# Substitutions in a minibinder against the ferric uptake regulation protein

The surface covered by this 70-residue minibinder is mostly helical, with adjoining loops and strands, and mixes aromatic, aliphatic and charged side chains. It belongs to the bacterial ferric uptake regulation protein.

Target sequence: MRKWRMAKTKKDKTLKAFDKYCAEKDLRNTEPRRAVLEIIAHSKQPLTAYEVLEKLAEKTAKPKPPTAYRALEFLCEHGFVHRIESRNAYVLCDVDHRHTGSQFMICKSCGTVEEAHLCHLPADLRKQIDTAKFSTDFWNLEVHGLCRNCR

Starting binder: GNSLYEIYKEFKELIEYYYENDGDDELIRKKYKIFFEDDDDDEELDEEDIKIVIRMMREFVEDYERRRNN

The predicted pose of the binder on its target:
């Protein structure tokens, strides 16, 4: 009960944050953008672009694939959704920790994705970046392994 | 109806042509020039936009075929 309520509250918070973000940034809050975000926010699993379109087709007789693809790109660009490259799938980002990057632990057996929240780059990596004189814009981390239920 | 199947047929034909003709994206650009009108963006597809669309079209086709073969 408590665990389910927290997850539902986080997803509702995401949609409200998106509405506020678009208003504050003078960005269009189009129906396709909001609909795609809602689909991803209510999913317990990462969704491929195919699965997003499939779920859109359940809500409308005539989904428009390029419009959905542009919505996914927009949501990724603005940090509401992340693409998991190893799965060609999209997951919701935690808006409360949407800062310089996103960190995910991905179970290779059951496919569950858990977000970790690192506020800063690990010190060892930051030192290497500084030594290389590399200017960092953002960073993401994927950790692949087995969750507690599959280990 | 069966809009996902119709989308699949269209994407498959366009993607196969693209790869068989050394990455000629002219047909894809012309075909989907109007798709983005519904989003009210006046931007033309630049090279990075078209690469993203092509990638997602390919992923859709592969995912559709995978589901049908299982």
């Amino acid at each position: 009960m408590r665990k389910w309520r927290m997850a539902k509250t986080k997803k509702d918070k995401t949609l409200k944050a998106f509405d506020k973000y678009c208003a504050e940034k003078d960005l269009r809050n189009t129906e396709p953008r909001r609909a795609v975000l809602e689909i991803i926010a209510h999913s317990k699993q990462p969704l491929t672009a195919y699965e997003v379109l499939e779920k859109l087709a359940e809500k409308t007789a005539k989904p428009k694939p390029p419009t959905a693809y542009r919505a996914l790109e927009f949501l990724c660009e603005h940090g509401f959704v992340h693409r998991i490259e190893s799965r060609n799938a999209y997951v919701l980002c935690d808006v409360d920790h949407r800062h310089t990057g996103s960190q995910f632990m991905i179970c290779k057996s059951c496919g569950t994705v858990e977000e970790a929240h690192l506020c800063h780059l690990p010190a060892d990596l930051r030192k290497q970046i500084d030594t290389a004189k590399f200017s960092t814009d953002f960073w993401n981390l994927e950790v692949h392994g087995l969750c507690r239920n599959c280990r | 109806g069966n809009s996902l199947y119709e989308i699949y047929k269209e994407f498959k034909e366009l993607i196969e042509y693209y790869y068989e003709n050394d990455g000629d994206d002219e047909l894809i650009r012309k075909k989907y020039k109007i798709f983005f009108e519904d989003d009210d963006d006046d931007e033309e597809l630049d090279e990075e936009d078209i690469k993203i669309v092509i990638r997602m079209m390919r992923e859709f086709v592969e995912d559709y075929e995978r589901r049908r073969n299982n």

All structures and effects on binding were computed rather than measured. Each step was compared with the parent sequence, meaning the best design up to that point.

## Step 1: D41M/I52V

The binder's D41 lay in a loop and I52 in helix 3. Their contacts were unknown because the starting design could not be placed reliably on the target. D41M/I52V left predicted binding about as it was. M41 grazed the target's R28, R33 and R70, and V52 rested against its E73, but the pair was not kept.

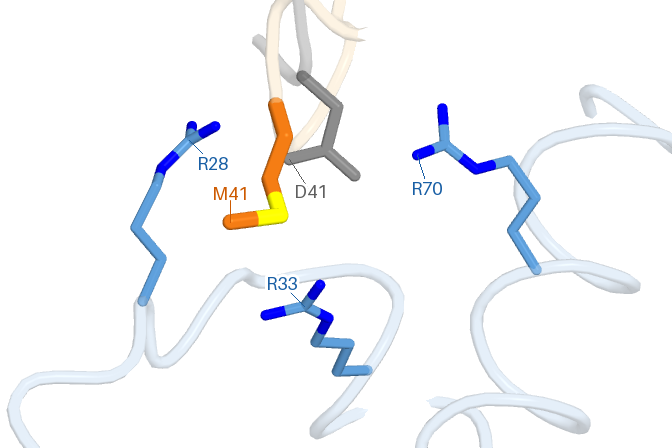
D41M near target R28, R33 and R70, with the old side chain gray, the new one orange and target residues blue. These views use one predicted model apiece and draw its polar contacts as dashes; the text follows the consensus of the predictions, so the two can differ.

## Step 2: D38L/D49H

Consider next D38L/D49H, which removed two acids with no known partners from the binder's loop and helix 3. It hardly changed predicted binding. The placement remained uncertain, and the parent sequence stayed.

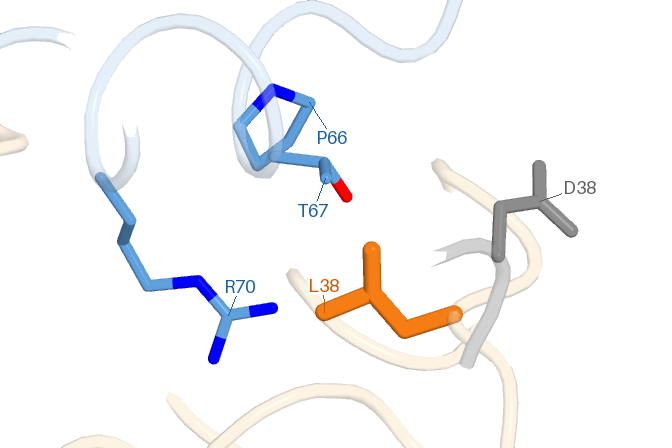
D38L near target P66, T67 and R70, with the old binder laid onto the new pose.

## Step 3: L4I/E59A

L4 in binder helix 1 and E59 in helix 3 likewise had no assignable contacts. L4I/E59A was a predicted loss for binding and was dropped. There was no dependable structure to explain why.

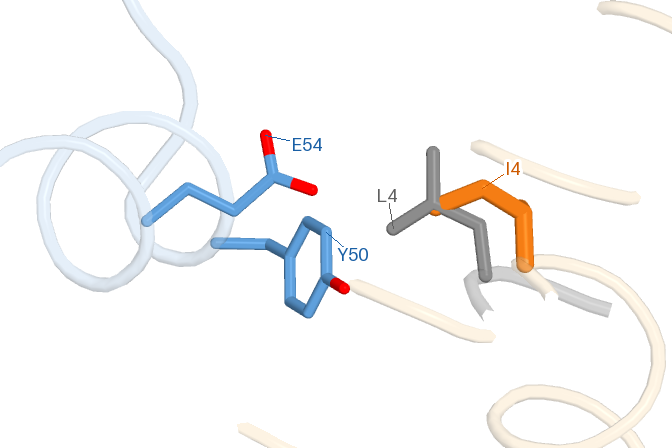
L4I near target Y50 and E54, with the old binder laid onto the new pose.

## Step 4: E59D/D63E

This step shortened one acid and lengthened another in helix 3 of the still unplaced binder. Predicted affinity was roughly maintained. No clear binding mode emerged, and the parent sequence stood.

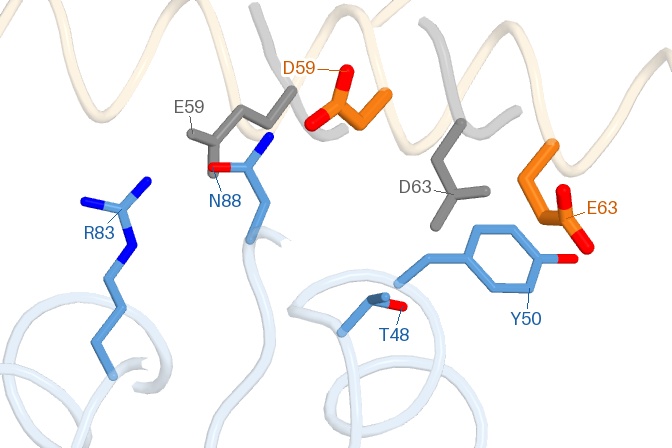
E59D/D63E near target T48, Y50, R83 and N88.

## Step 5: Y32L

Leucine replaced a tyrosine of unknown contacts in binder helix 2. Y32L strengthened predicted binding and entered the parent sequence. The binder now had a credible placement, although L32 made no consistent contact with the target. The benefit may have been indirect, perhaps through the packing of the binder's helices.

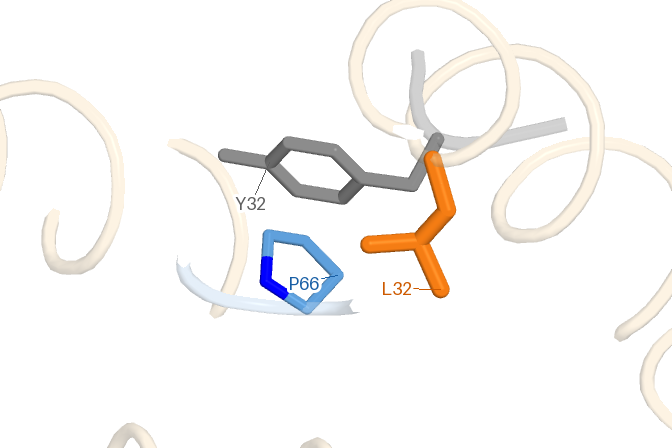
Y32L near target P66.

## Step 6: D39S

Now take D39S, at a binder loop aspartate that hydrogen-bonded to target T67. It hurt predicted binding and was discarded. The placement became uncertain again, suggesting that the shorter, uncharged serine could not hold the loop as aspartate had.

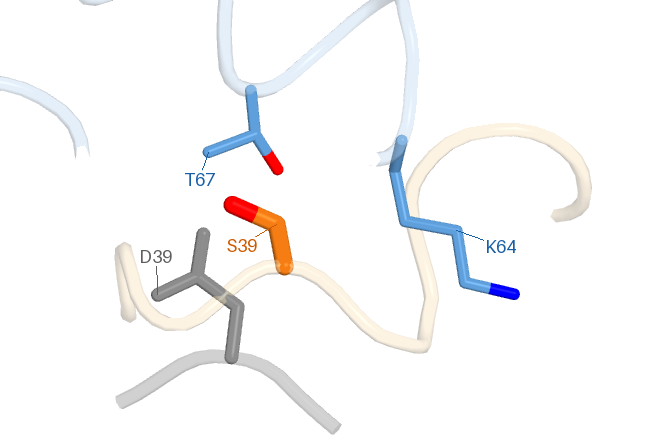
D39S near target K64 and T67.

## Step 7: F36Y

F36Y added a hydroxyl to a ring in binder helix 2 that lay against target P66 and R70. It was a loss for modelled binding and was not kept.

Y36 touched target P65 and P66 instead. The salt bridge from binder D41 to target R70 disappeared, as did contacts from binder R55 and M56 to target R83 and Y90, respectively. In this background, accommodating tyrosine may have shifted the wider interface.

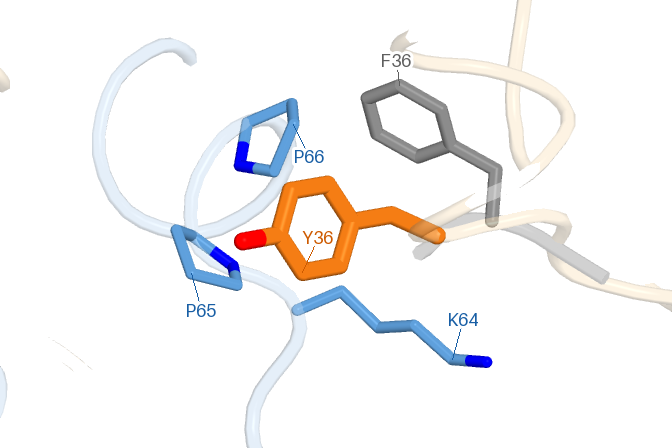
F36Y near target K64, P65 and P66, with the old binder laid onto the new pose.

## Step 8: F36Y/M56H

Here the same substitution at F36 came with M56H in binder helix 3, where methionine had touched target Y69, L72, E73 and Y90. Predicted affinity was about maintained, so the parent sequence stayed.

Y36 again met both target prolines, while H56 contacted target A49, Y69 and Y90 and hydrogen-bonded to E73. Comparison with step 7 suggests that histidine offset the tyrosine's cost, possibly through that bond.

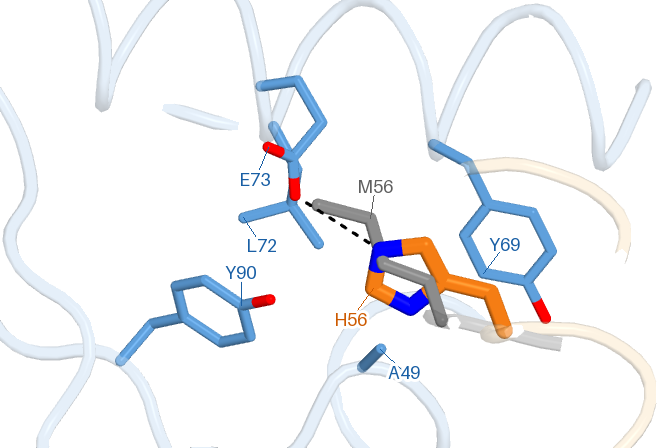
M56H among target A49, Y69, L72, E73 and Y90.

## Step 9: F60L/D63Q

In binder helix 3, F60 lay against target Y50 and L53, while D63 touched Y50 and hydrogen-bonded to target T48. F60L/D63Q greatly weakened predicted binding and was rejected. The binder no longer had a reliable placement. Losing the broad aromatic face could explain this, though the two substitutions were not separated.

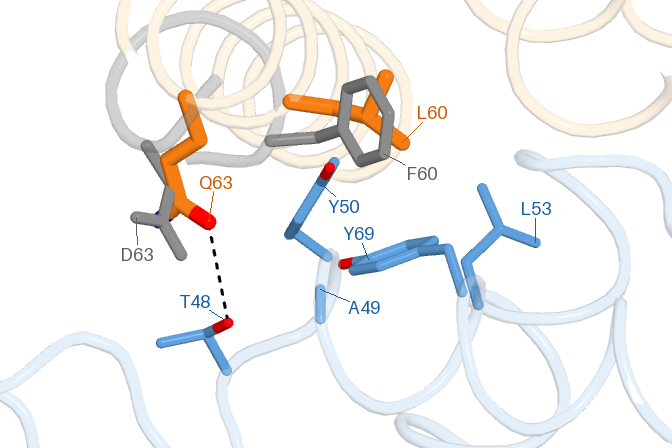
F60L/D63Q near target T48, Y50, L53 and Y69.

## Step 10: D49W/Y64F

Turn to D49W/Y64F, also in binder helix 3. D49 had formed a salt bridge with target R70, and Y64 had leaned on target Y50. The pair hurt predicted binding and was dropped.

F64 kept its partner, and W49 lay against target R70 and E73, but contacts from other binder residues to target L53, R70 and Y90 were lost. Tryptophan's bulk may have been a poor exchange for a charge pair.

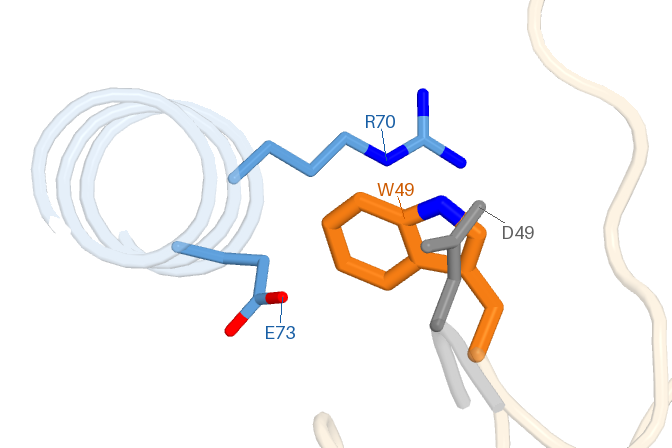
D49W near target R70 and E73.

## Step 11: F11H/D49E

F11 in binder helix 1 had touched target L53, P65 and Y69, and D49 had paired with target R70. With F11H/D49E, predicted affinity improved greatly, and both joined the parent sequence.

H11 gave up L53, stayed against P65 and Y69, and added a hydrogen bond to Y69. E49 preserved the salt bridge, while binder M56 lost touch with target Y90. A ring able to hydrogen-bond, an acid with longer reach, or both could account for the gain.

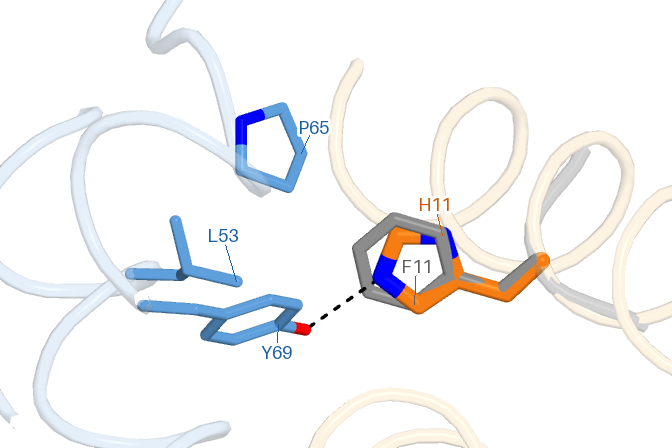
F11H near target L53, P65 and Y69.

## Step 12: F36S/D63Q

Binder F36 still contacted target P66 and R70, and binder D63 still met target T48 and Y50. F36S/D63Q left predicted binding essentially unchanged and was not adopted.

S36 only brushed target K64, P66 and T67, while Q63 retained both partners and the hydrogen bond to T48. Binder E49 lost its salt bridge, but binder L32 reached target P66 and binder R67 paired with target E54, perhaps compensating. The tolerance of glutamine here pointed to F60L as the likelier problem in step 9.

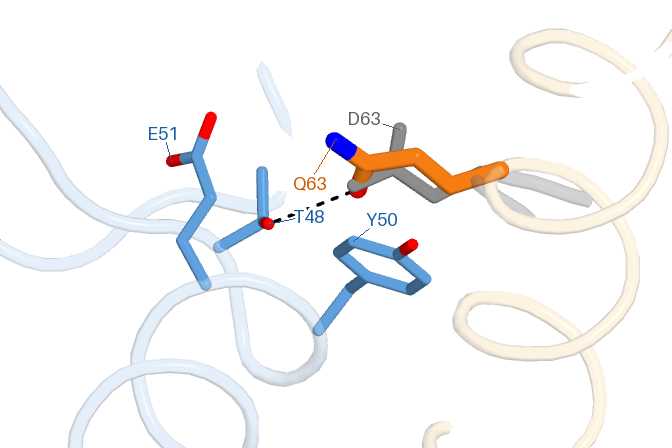
D63Q near target T48, Y50 and E51.

## Step 13: F36Y/L45P

Consider F36Y/L45P, which altered the binder ring beside target P66 and R70 and a loop leucine that also touched R70. It helped predicted binding, and both substitutions were carried forward.

Y36 lay against target P65 and P66, and P45 kept the R70 contact. Binder V53 gained contacts with target P66 and R70, and binder M56 regained target Y90. Proline may have stiffened the loop favorably. Since F36Y alone had been a loss, its effect may depend on P45 or on the substitutions from step 11.

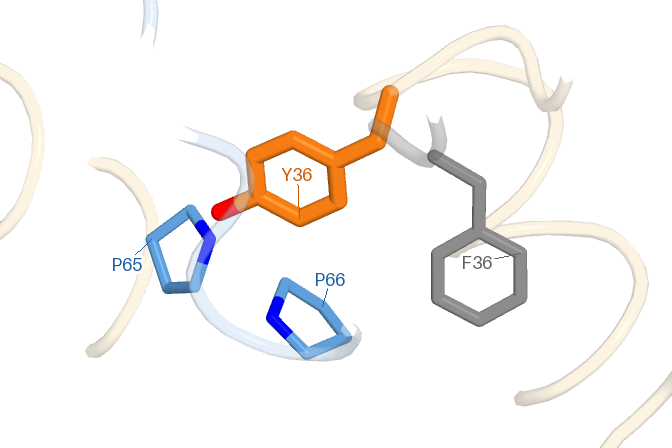
F36Y near target P65 and P66, with the old binder laid onto the new pose.

## Step 14: V53I

V53I enlarged a residue in binder helix 3 that sat among target P66, Y69 and R70. It was about neutral for predicted binding and was not kept. I53 touched P66 and R70 but not Y69, so the extra carbon apparently offered no net advantage.

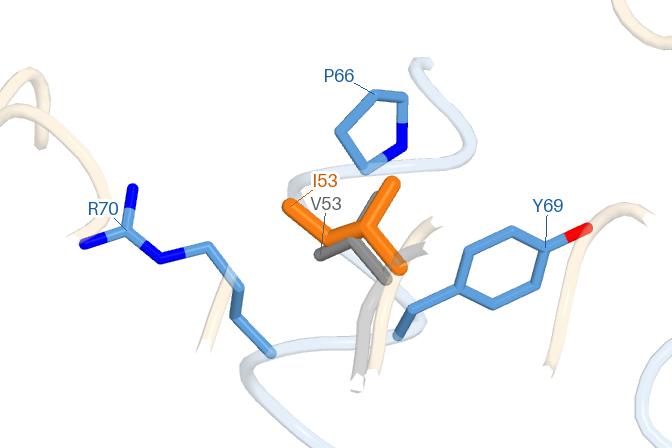
V53I near target P66, Y69 and R70.

## Step 15: F60M/R67L

In binder helix 3, F60 had covered target Y50 and L53, while R67 had touched Y50 and formed a salt bridge with target E51. With F60M/R67L, predicted affinity worsened sharply, and the parent sequence stayed.

M60 reached the same partners and L67 still met Y50, but the salt bridge was gone. The missing charge, the exchange of a rigid ring for a flexible chain, or both may have been responsible.

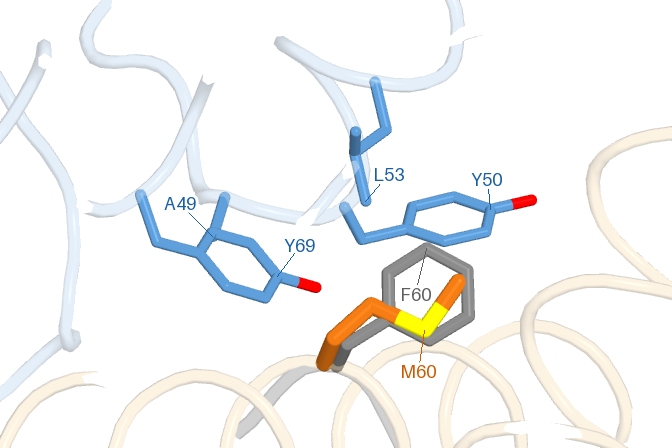
F60M near target A49, Y50, L53 and Y69.

## Step 16: E49W/E59T

Binder E49 and E59, in helix 3, had formed salt bridges with target R70 and R83, respectively, and E59 also touched target N88. E49W/E59T greatly weakened predicted binding and was rejected.

W49 still touched R70 and T59 touched N88, but neither could pair with a charge. Binder P45 and V53 also lost contacts. A new bridge from binder D39 to target R70 apparently could not make up the difference.

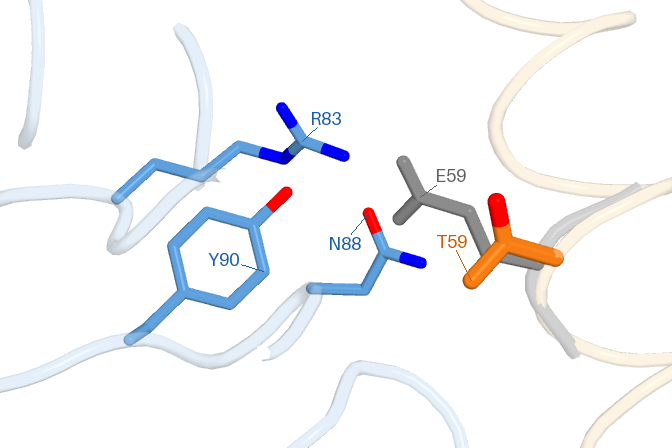
E59T near target R83, N88 and Y90.

## What the target wants from a binder

The best design came from step 13. It carried F11H/Y32L/F36Y/L45P/D49E and was predicted to bind far better than the start, with a confidently modelled interface.

Final binder: GNSLYEIYKEHKELIEYYYENDGDDELIRKKLKIFYEDDDDDEEPDEEEIKIVIRMMREFVEDYERRRNN

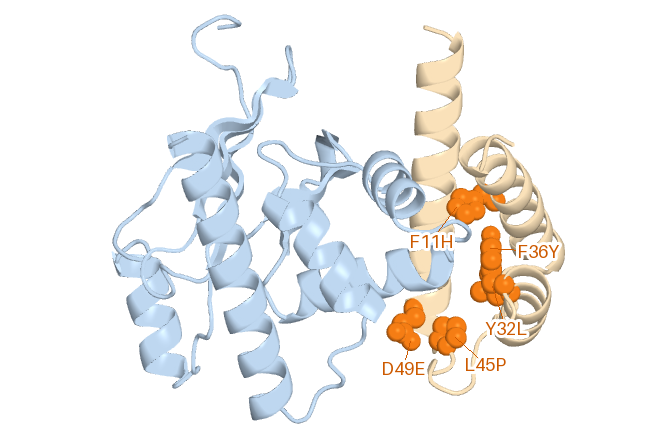
The final complex, with the target pale blue, the binder pale orange and side chains that differ from the start as orange spheres.

The predictions favor an interface carried mainly by binder helix 3, with a nonpolar center. There, F60 and Y64 met target Y50, while V53, M56 and M57 gathered around target Y69. Complementary polar groups belong around this center: binder E49, E59 and R67 paired with target R70, R83 and E51, respectively, and binder D63 hydrogen-bonded to target T48.

Elsewhere in the binder, they favor leucine at 32 and, in the combinations tested, a hydrogen-bonding histidine at 11 beside target Y69, tyrosine at 36 against the target's prolines, and proline at 45. They argue against adding that tyrosine alone or replacing the loop's D39 with serine. They also disfavor designs that put tryptophan at 49, remove the ring at 60, or lose the charge at 59 or 67, although each of those changes was tested only alongside another.